Designing a nanobody against a fish CARD domain

A small helical domain poses an awkward chemical problem. Its exposed nonpolar side chains sit among polar and charged ones, so a binder has to cover the greasy spots without burying polar groups that then lack a hydrogen bond partner. The target here was a CARD domain-containing protein from the fish Myripristis murdjan, and the sequence used may be just one domain of it.

Target sequence: MPADERLRAVRTEFIERVSGPVLSSLLLQLRALNVINSREEETVKDVTPRPDKATKLIDMVINKGQEASSHMITILCELDEFLSAHLGLRDRR

Starting nanobody (VHH): EVQLVESGGGVVQPGGSLRLSCVASRINFRIRNMAWYRQTPGNQRDWLATIFRSGLIIYADSVKGRFTVSRDNAKNTVYLQMNSLRPEDTALYYCRDLTDDYWGQGTLVTVSS

Structure prediction before any mutation:
């Protein structure tokens, strides 16, 4: 399954469960990999409440396609082992 | 109770090198994602690099190719090797445990001409 389809499949659960600290770290690392640019980072950085921030980030990454989505899955697995396992993102299928 | 202690800062000439260390205590270091930051007076802390628990490393563009991060889980230590230092690298350097958001006290690096 392509990475963007994998993210799309877990979108609702990711938004509900991801913590603020994990979101901030994920945003930082996606910027560092140039998956998102500085303008895009700014559009997500100060969004409140937390579910809206999570929504903005995951939708932006999904819309960028498979490669961007693969980076997000990799980083999320590094940042939050429990959540990524719960979402089924640690399994390669 | 958790402590991150940076060391290795000092004064160096442009083009020189320094190796910073950050020793962690009272945490399970092996499972921690660690990062280096720096701060100049009057500015926010700038992220430099992250080393994940897996050994994956991501660098800021400003230091890529000049700085190298490594970790030694047996010594609960993360390192920052800084090469080709420039006056603009003068800053207070911090390590950070991204997993539980702990910071060290910082170590000062001065690059003077």
């Amino acid at each position: 399954m392509p990475a963007d389809e994998r993210l799309r499949a877990v979108r609702t659960e990711f938004i509900e469960r991801v913590s603020g600290p994990v979101l901030s770290s994920l945003l930082l690392q996606l910027r560092a990999l140039n998956v998102i640019n500085s303008r895009e980072e700014e559009t997500v950085k100060d969004v409140t409440p937390r579910p809206d921030k999570a929504t903005k980030l995951i939708d932006m990454v999904i819309n960028k396609g498979q490669e961007a989505s693969s980076h997000m899955i990799t980083i999320l697995c590094e940042l939050d082992e429990f959540l990524s396992a719960h979402l089924g993102l640690r399994d390669r299928r | 109770e958790v402590q991150l202690v940076e060391s290795g800062g000092g004064v160096v000439q442009p083009g020189g090198s320094l190796r910073l260390s950050c020793v962690a205590s009272r945490i399970n270091f092996r499972i921690r994602n660690m990062a280096w930051y720096r701060q100049t007076p009057g500015n926010q802390r700038d992220w430099l690099a992250t080393i994940f628990r897996s050994g994956l490393i991501i660098y800021a563009d400003s230091v890529k190719g000049r700085f190298t991060v490594s970790r030694d889980n047996a010594k609960n230590t993360v390192y920052l090797q800084m090469n080709s230092l420039r006056p603009e690298d003068t800053a207070l350097y911090y390590c950070r445990d991204l997993t539980d958001d702990y910071w060290g006290q910082g170590t000062l690096v001065t690059v003077s001409s």

All structures and binding effects below were computed, and confirming them would take experiments. Numbering runs sequentially along each chain and follows no antibody scheme. At each step a script made one swap in the working design, meaning the best nanobody so far. The starting nanobody had no reliable predicted position on the target.

1. With L56Y applied in CDR2, predicted binding was reduced. Tyrosine offered an aromatic ring and a hydroxyl in place of a branched aliphatic chain, but neither version docked convincingly, so no contact could explain the loss. L56 stayed.

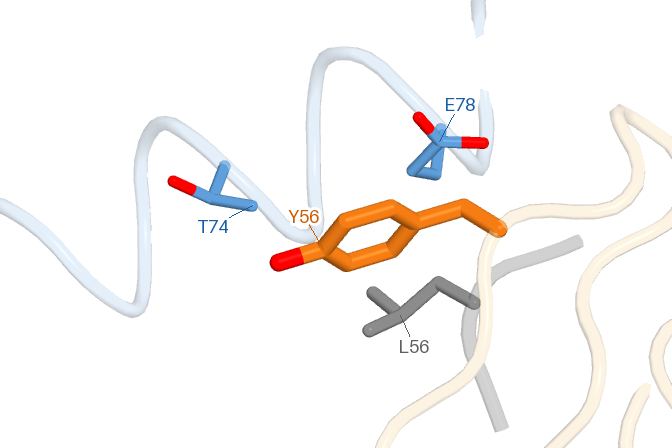
L56Y near target T74 and E78, with the old side chain in gray, the new one in orange and target residues in blue. Each close-up shows one of several predicted models, with close polar atoms joined by dashes; the text counts only contacts that most of the models share.

2. In the model, I58V appeared to compromise binding. This CDR2 swap removed one carbon while keeping the branched shape. With the placement uncertain before and after, the cost could not be traced to lost packing, and I58 was kept.

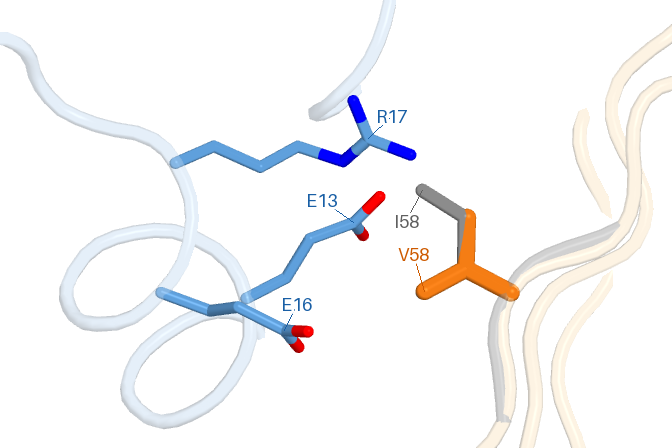
I58V with target E13, E16 and R17, the old binder superposed on the new pose.

3. Next came S54H in CDR2. Predicted verdict: a loss. A small hydroxyl side chain gave way to a bulkier imidazole with different hydrogen bonding geometry. There was still no dependable complex to interpret, and S54 remained.

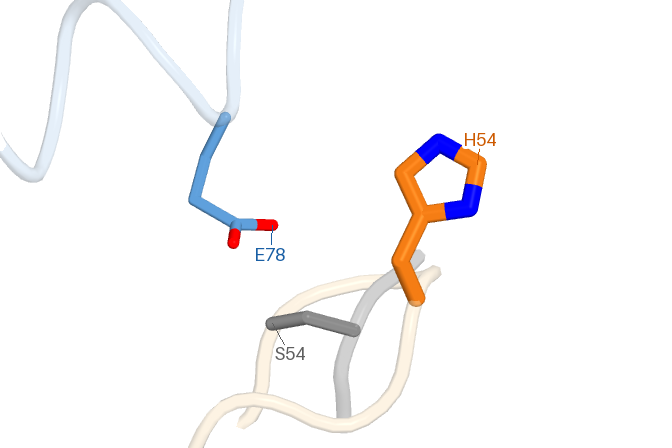
S54H beside target E78.

4. With L98Y applied in CDR3, binding was expected to weaken. The new side chain was larger, flatter and more polar at its tip. Neither nanobody found a well-defined seat, which left the cause open, and the swap was dropped.

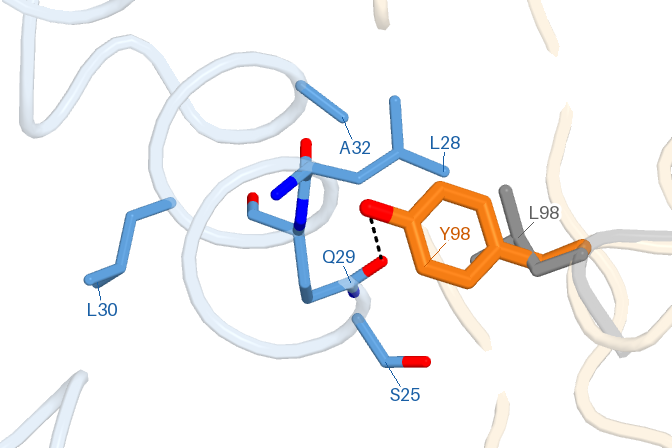
L98Y with target S25, L28, Q29, L30 and A32, the old binder superposed on the new pose.

5. By the calculation, T50L appeared to hurt binding. Leucine removed a hydroxyl and added nonpolar bulk at the start of CDR2. The docking was too uncertain to say which change mattered, and T50 was retained.

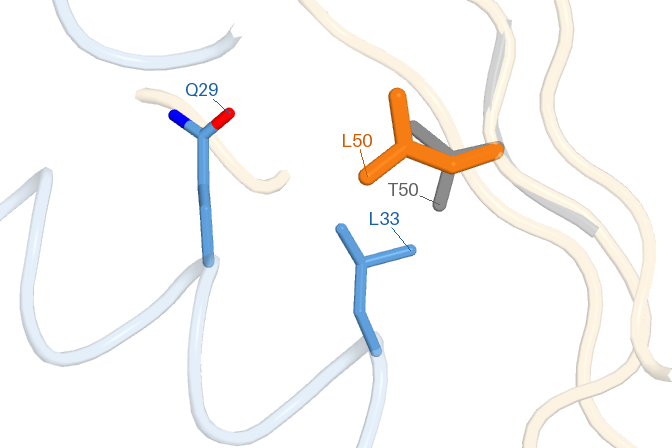
T50L with target Q29 and L33, the old binder superposed on the new pose.

6. The next swap was N33D in CDR1. Computed verdict: a loss. Aspartate kept roughly the shape of asparagine while adding a negative charge, but there were no trustworthy contacts to link that charge to the result. N33 stayed.

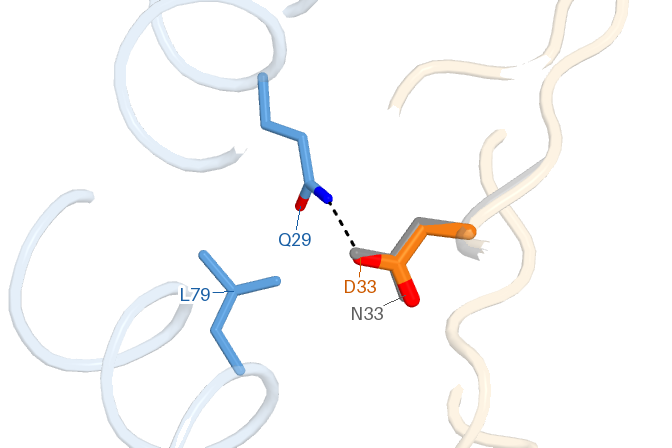
N33D with target Q29 and L79, the old binder superposed on the new pose.

7. With L56N applied, modelled binding fell. This put a polar amide of similar size in place of the CDR2 leucine. The complex again stayed undefined, and the working design was still the starting sequence.

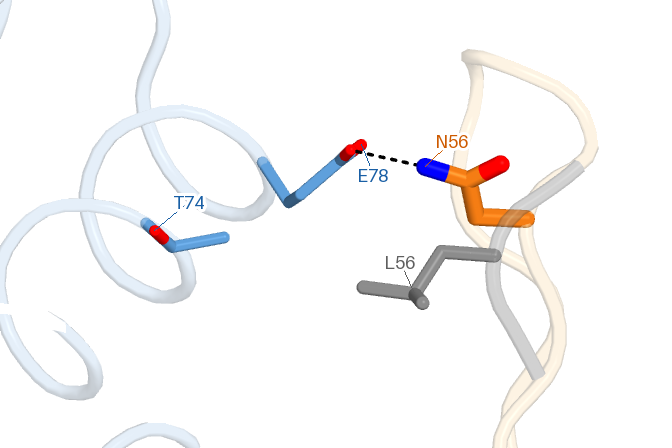
L56N near target T74 and E78.

8. In the prediction, L98M appeared to boost binding greatly. Where the leucine version had no settled pose, the nanobody now docked with CDR3 residue M98 against target L28 and Q29. Methionine is unbranched and flexible, so it plausibly followed the helix surface in a way that forked leucine and rigid tyrosine could not. L98M was carried forward.

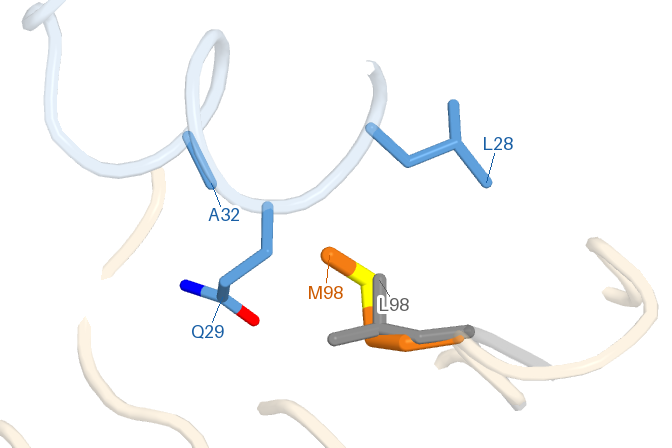
L98M with target L28, Q29 and A32, the old binder superposed on the new pose.

9. Then came R96Y in CDR3. Predicted verdict: a large loss. R96 had only grazed target L28, and tyrosine made no consistent target contact. Binder F52 gained packing with target L79, but binder W47 left target L33, binder D101 left target L28, and the backbone of binder T99 lost its hydrogen bond to target S25. Such scattered changes suggested that the arginine helped organize the binding surface, and it was kept.

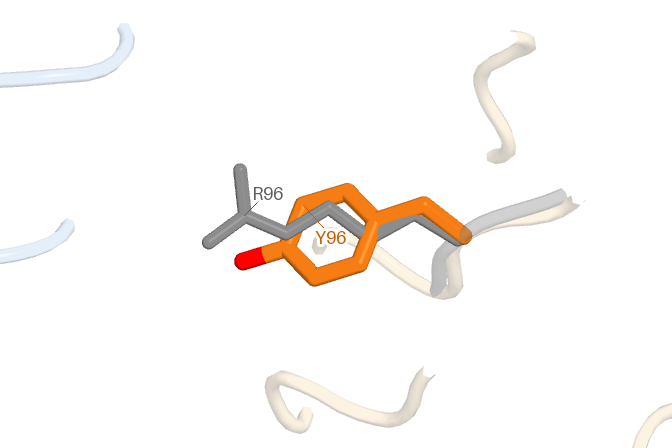
R96Y with the old binder superposed on the new pose and no target residue near enough to draw.

10. With L56Y applied again, now alongside M98, predicted binding was greatly enhanced. Leucine had rested against target E78 alone, whereas tyrosine reached both T74 and E78. Binder F52 also picked up target L79, although the backbone hydrogen bond from binder T99 to target S25 disappeared. The same swap had lost in step 1, so its extra reach probably paid only once the nanobody had a defined seat. L56Y joined the working design.

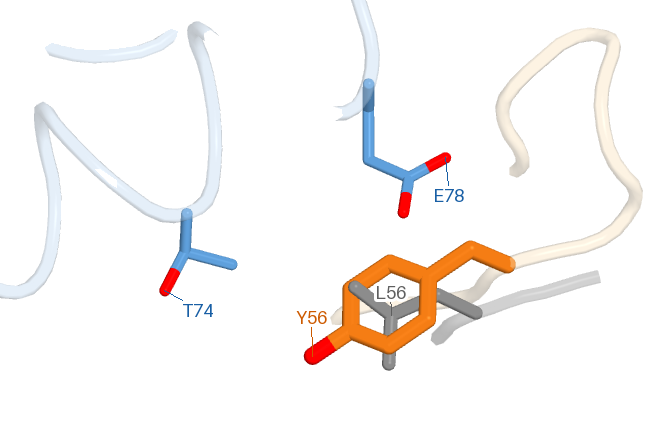
L56Y beside target T74 and E78.

11. As modelled, T50R appeared to compromise binding severely. T50 had both packed against target Q29 and hydrogen bonded to it, and with arginine the nanobody no longer docked reliably. A long, charged side chain probably could not fit where a short hydroxyl met the glutamine. Leucine had also lost here, consistent with a need for something small and polar. T50 stayed.

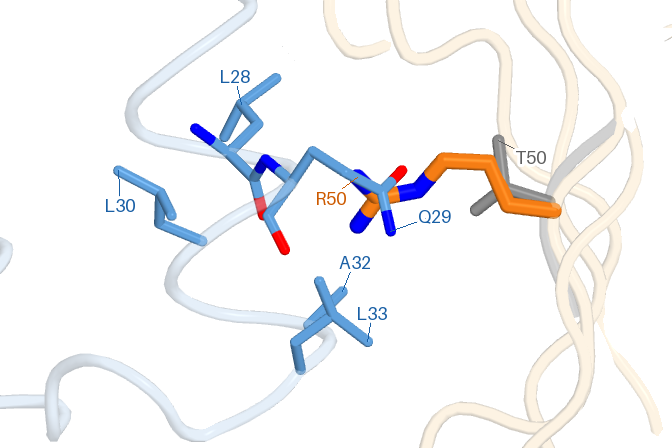
T50R with target L28, Q29, L30, A32 and L33, the variant superposed on the earlier design's pose.

12. Next was I58E in CDR2. Computed verdict: a large loss. Both side chains merely brushed target L33, so that contact explained little, but the nanobody adopted a different pose. A carboxylate may have been costly beside a nonpolar patch. Since the smaller valine had lost too, both size and hydrophobicity may have counted. I58 was retained.

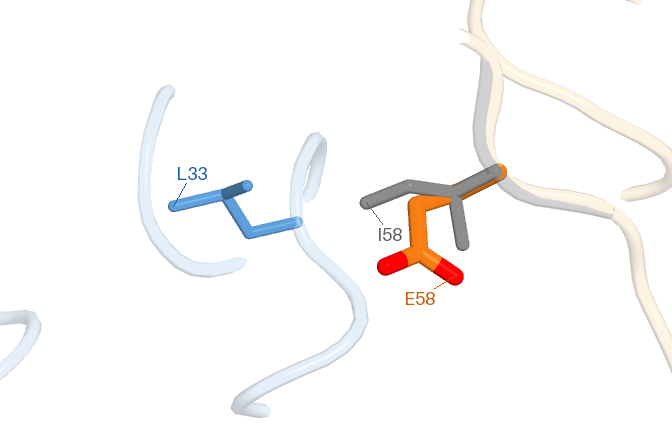
I58E with target L33, the old binder superposed on the new pose.

13. With M98W applied, expected binding dropped sharply. Methionine had lain against target L28 and Q29, while the tryptophan variant had no dependable placement. Taken with the leucine and tyrosine results, this suggested that the spot suited a slim, flexible chain and that hydrophobic bulk alone was not enough. M98 remained.

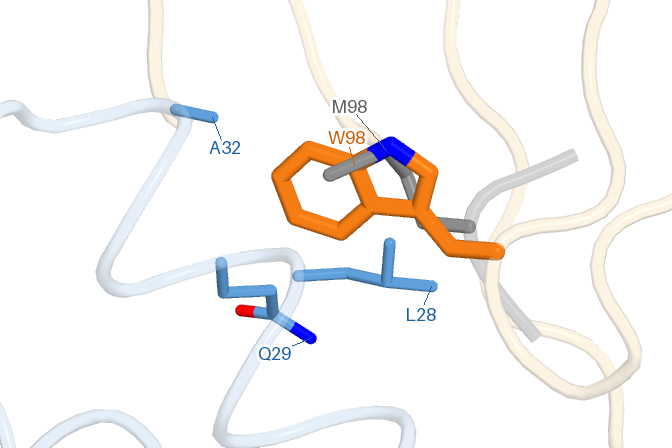
M98W near target L28, Q29 and A32.

14. By the calculation, N33P appeared to improve binding. The CDR1 asparagine had hardly reached target L79, and proline packed against it. Elsewhere, binder F52 added target I75, while binder T99 gained packing with target P21 and a hydrogen bond to target S25. Proline's nonpolar ring likely suited the leucine better than asparagine or aspartate did, and its restricted backbone may have steadied the loop. N33P was carried forward.

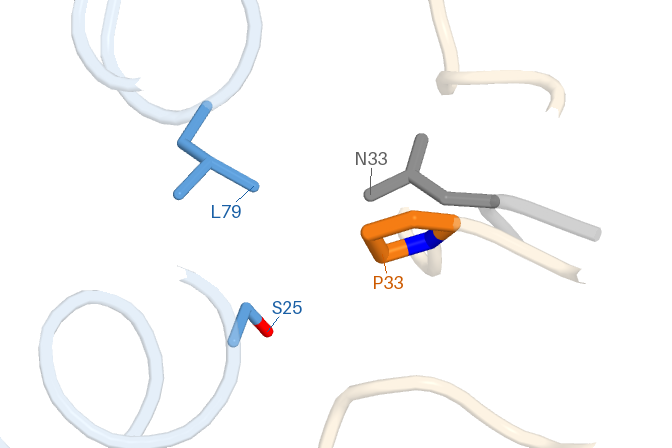
N33P near target S25 and L79.

15. Then came D97K in CDR3. Predicted verdict: a large loss. Aspartate had only skimmed target L28, and lysine held no lasting contact, yet the pose shifted. Binder W47 moved from target L33 to L28, binder T50 lost its packing with target Q29, and binder F52 lost target I75. New packing of binder I58 with target L33 and binder M98 with target S25 did not compensate. The charge reversal may have disturbed the shape of CDR3, and D97 was kept.

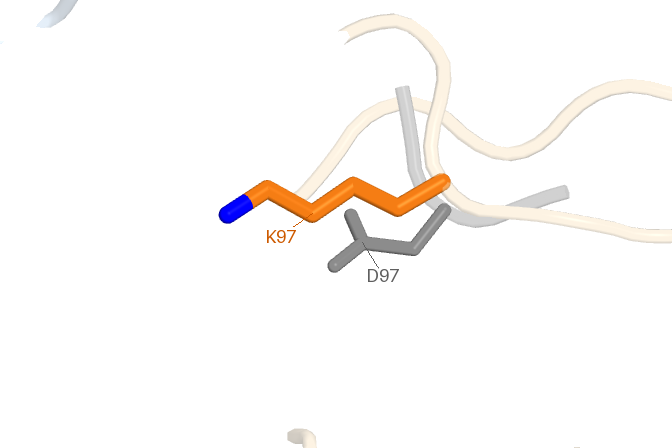
D97K with the old binder superposed on the new pose and no target residue near enough to draw.

16. With T99N applied in CDR3, predicted binding was reduced. Threonine had packed against target P21, made a backbone hydrogen bond to S24 and hydrogen bonded to S25. Asparagine made only glancing contact with those three and with L28. Binder R96 also took over from binder D101 against target L28. Threonine's compact pairing of methyl and hydroxyl presumably fitted better than a longer amide, and T99 stayed.

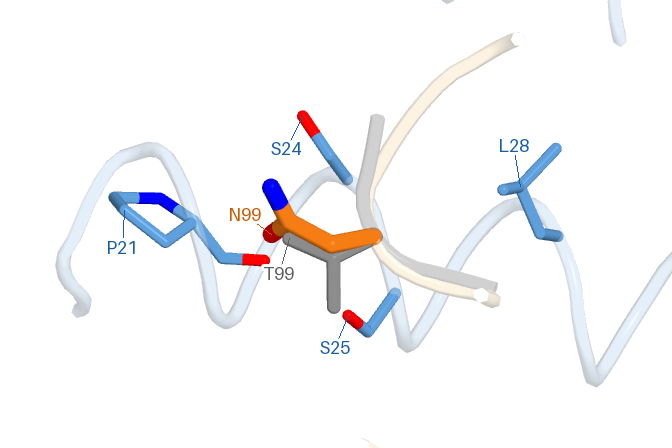
T99N near target P21, S24, S25 and L28.

17. In the model, Y56F appeared to be about neutral for binding. Phenylalanine lay against target T74 and E78 just as tyrosine had, which implied that the hydroxyl contributed little. The working design kept Y56.

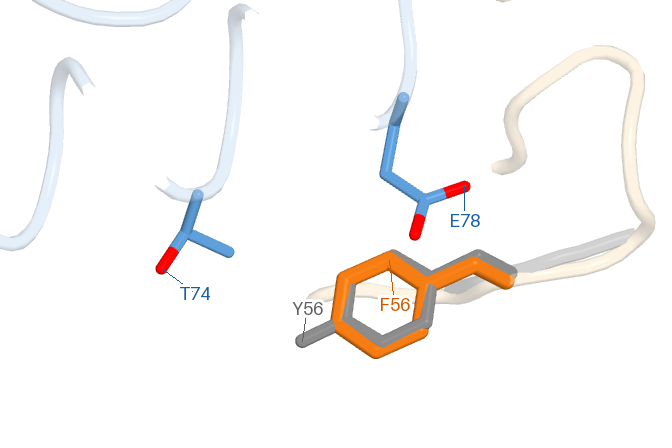
Y56F beside target T74 and E78.

18. Next came Y56N. Computed verdict: roughly neutral. Asparagine gave up target T74 but still packed against E78 and added a hydrogen bond to it, while binder F52 lost target I75. The new bond may have offset the lost packing, so a ring was apparently not essential. Asparagine had lost to leucine in step 7, another sign that this position depended on the rest of the binder. Y56 was retained.

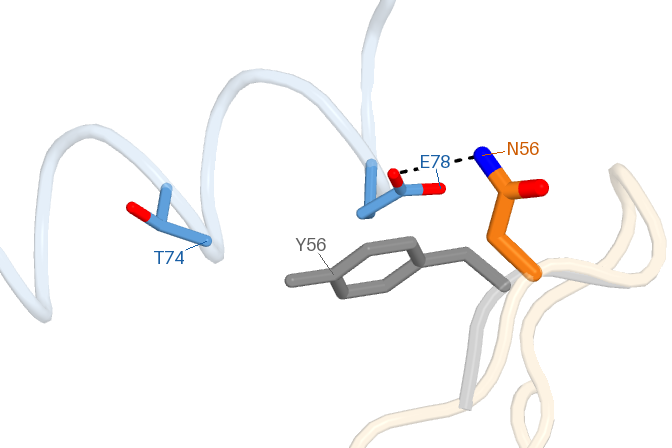
Y56N beside target T74 and E78.

The best design overall carried N33P, L56Y and L98M. It was predicted to bind far better than the start, with a confidently modelled interface.

Final nanobody: EVQLVESGGGVVQPGGSLRLSCVASRINFRIRPMAWYRQTPGNQRDWLATIFRSGYIIYADSVKGRFTVSRDNAKNTVYLQMNSLRPEDTALYYCRDMTDDYWGQGTLVTVSS

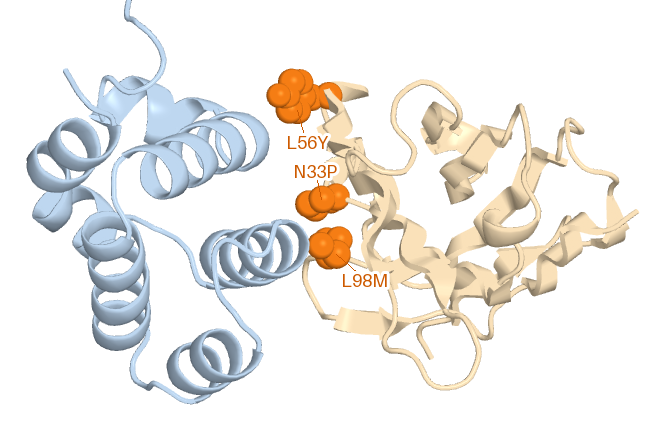
The whole final complex, with the target in pale blue, the binder in pale orange and the side chains that differ from the start as orange spheres.

For this target, the predictions favored nonpolar packing across the helices, with short polar side chains supplying hydrogen bonds. In CDR3, that meant a flexible methionine at 98, lying against target L28 and Q29 with a backbone hydrogen bond to S25, and a threonine at 99 to meet target P21, S24 and S25. Binder D101 added packing against target L28. Target Q29 was surrounded by binder T50, F52, I58 and M98, with the small T50 providing the hydrogen bond, while framework W47 covered target A32 and L33.

On the neighboring helix, the models favored a compact proline at binder 33 against target L79, next to binder F52 spanning target I75, E78 and L79. Binder S54 hydrogen bonded to target E78. Binder position 56 allowed some choice once the pose was established, taking either an aromatic ring across target T74 and E78 or an amide bonded to E78.

The predictions disfavored aromatics at binder 98, larger side chains at 50, glutamate at 58 and asparagine at 99. They also argued for care with binder R96 and D97, which hardly touched the target but where the swaps tried were very costly. A swap rejected before the binder had a defined pose could still be worth retesting afterward.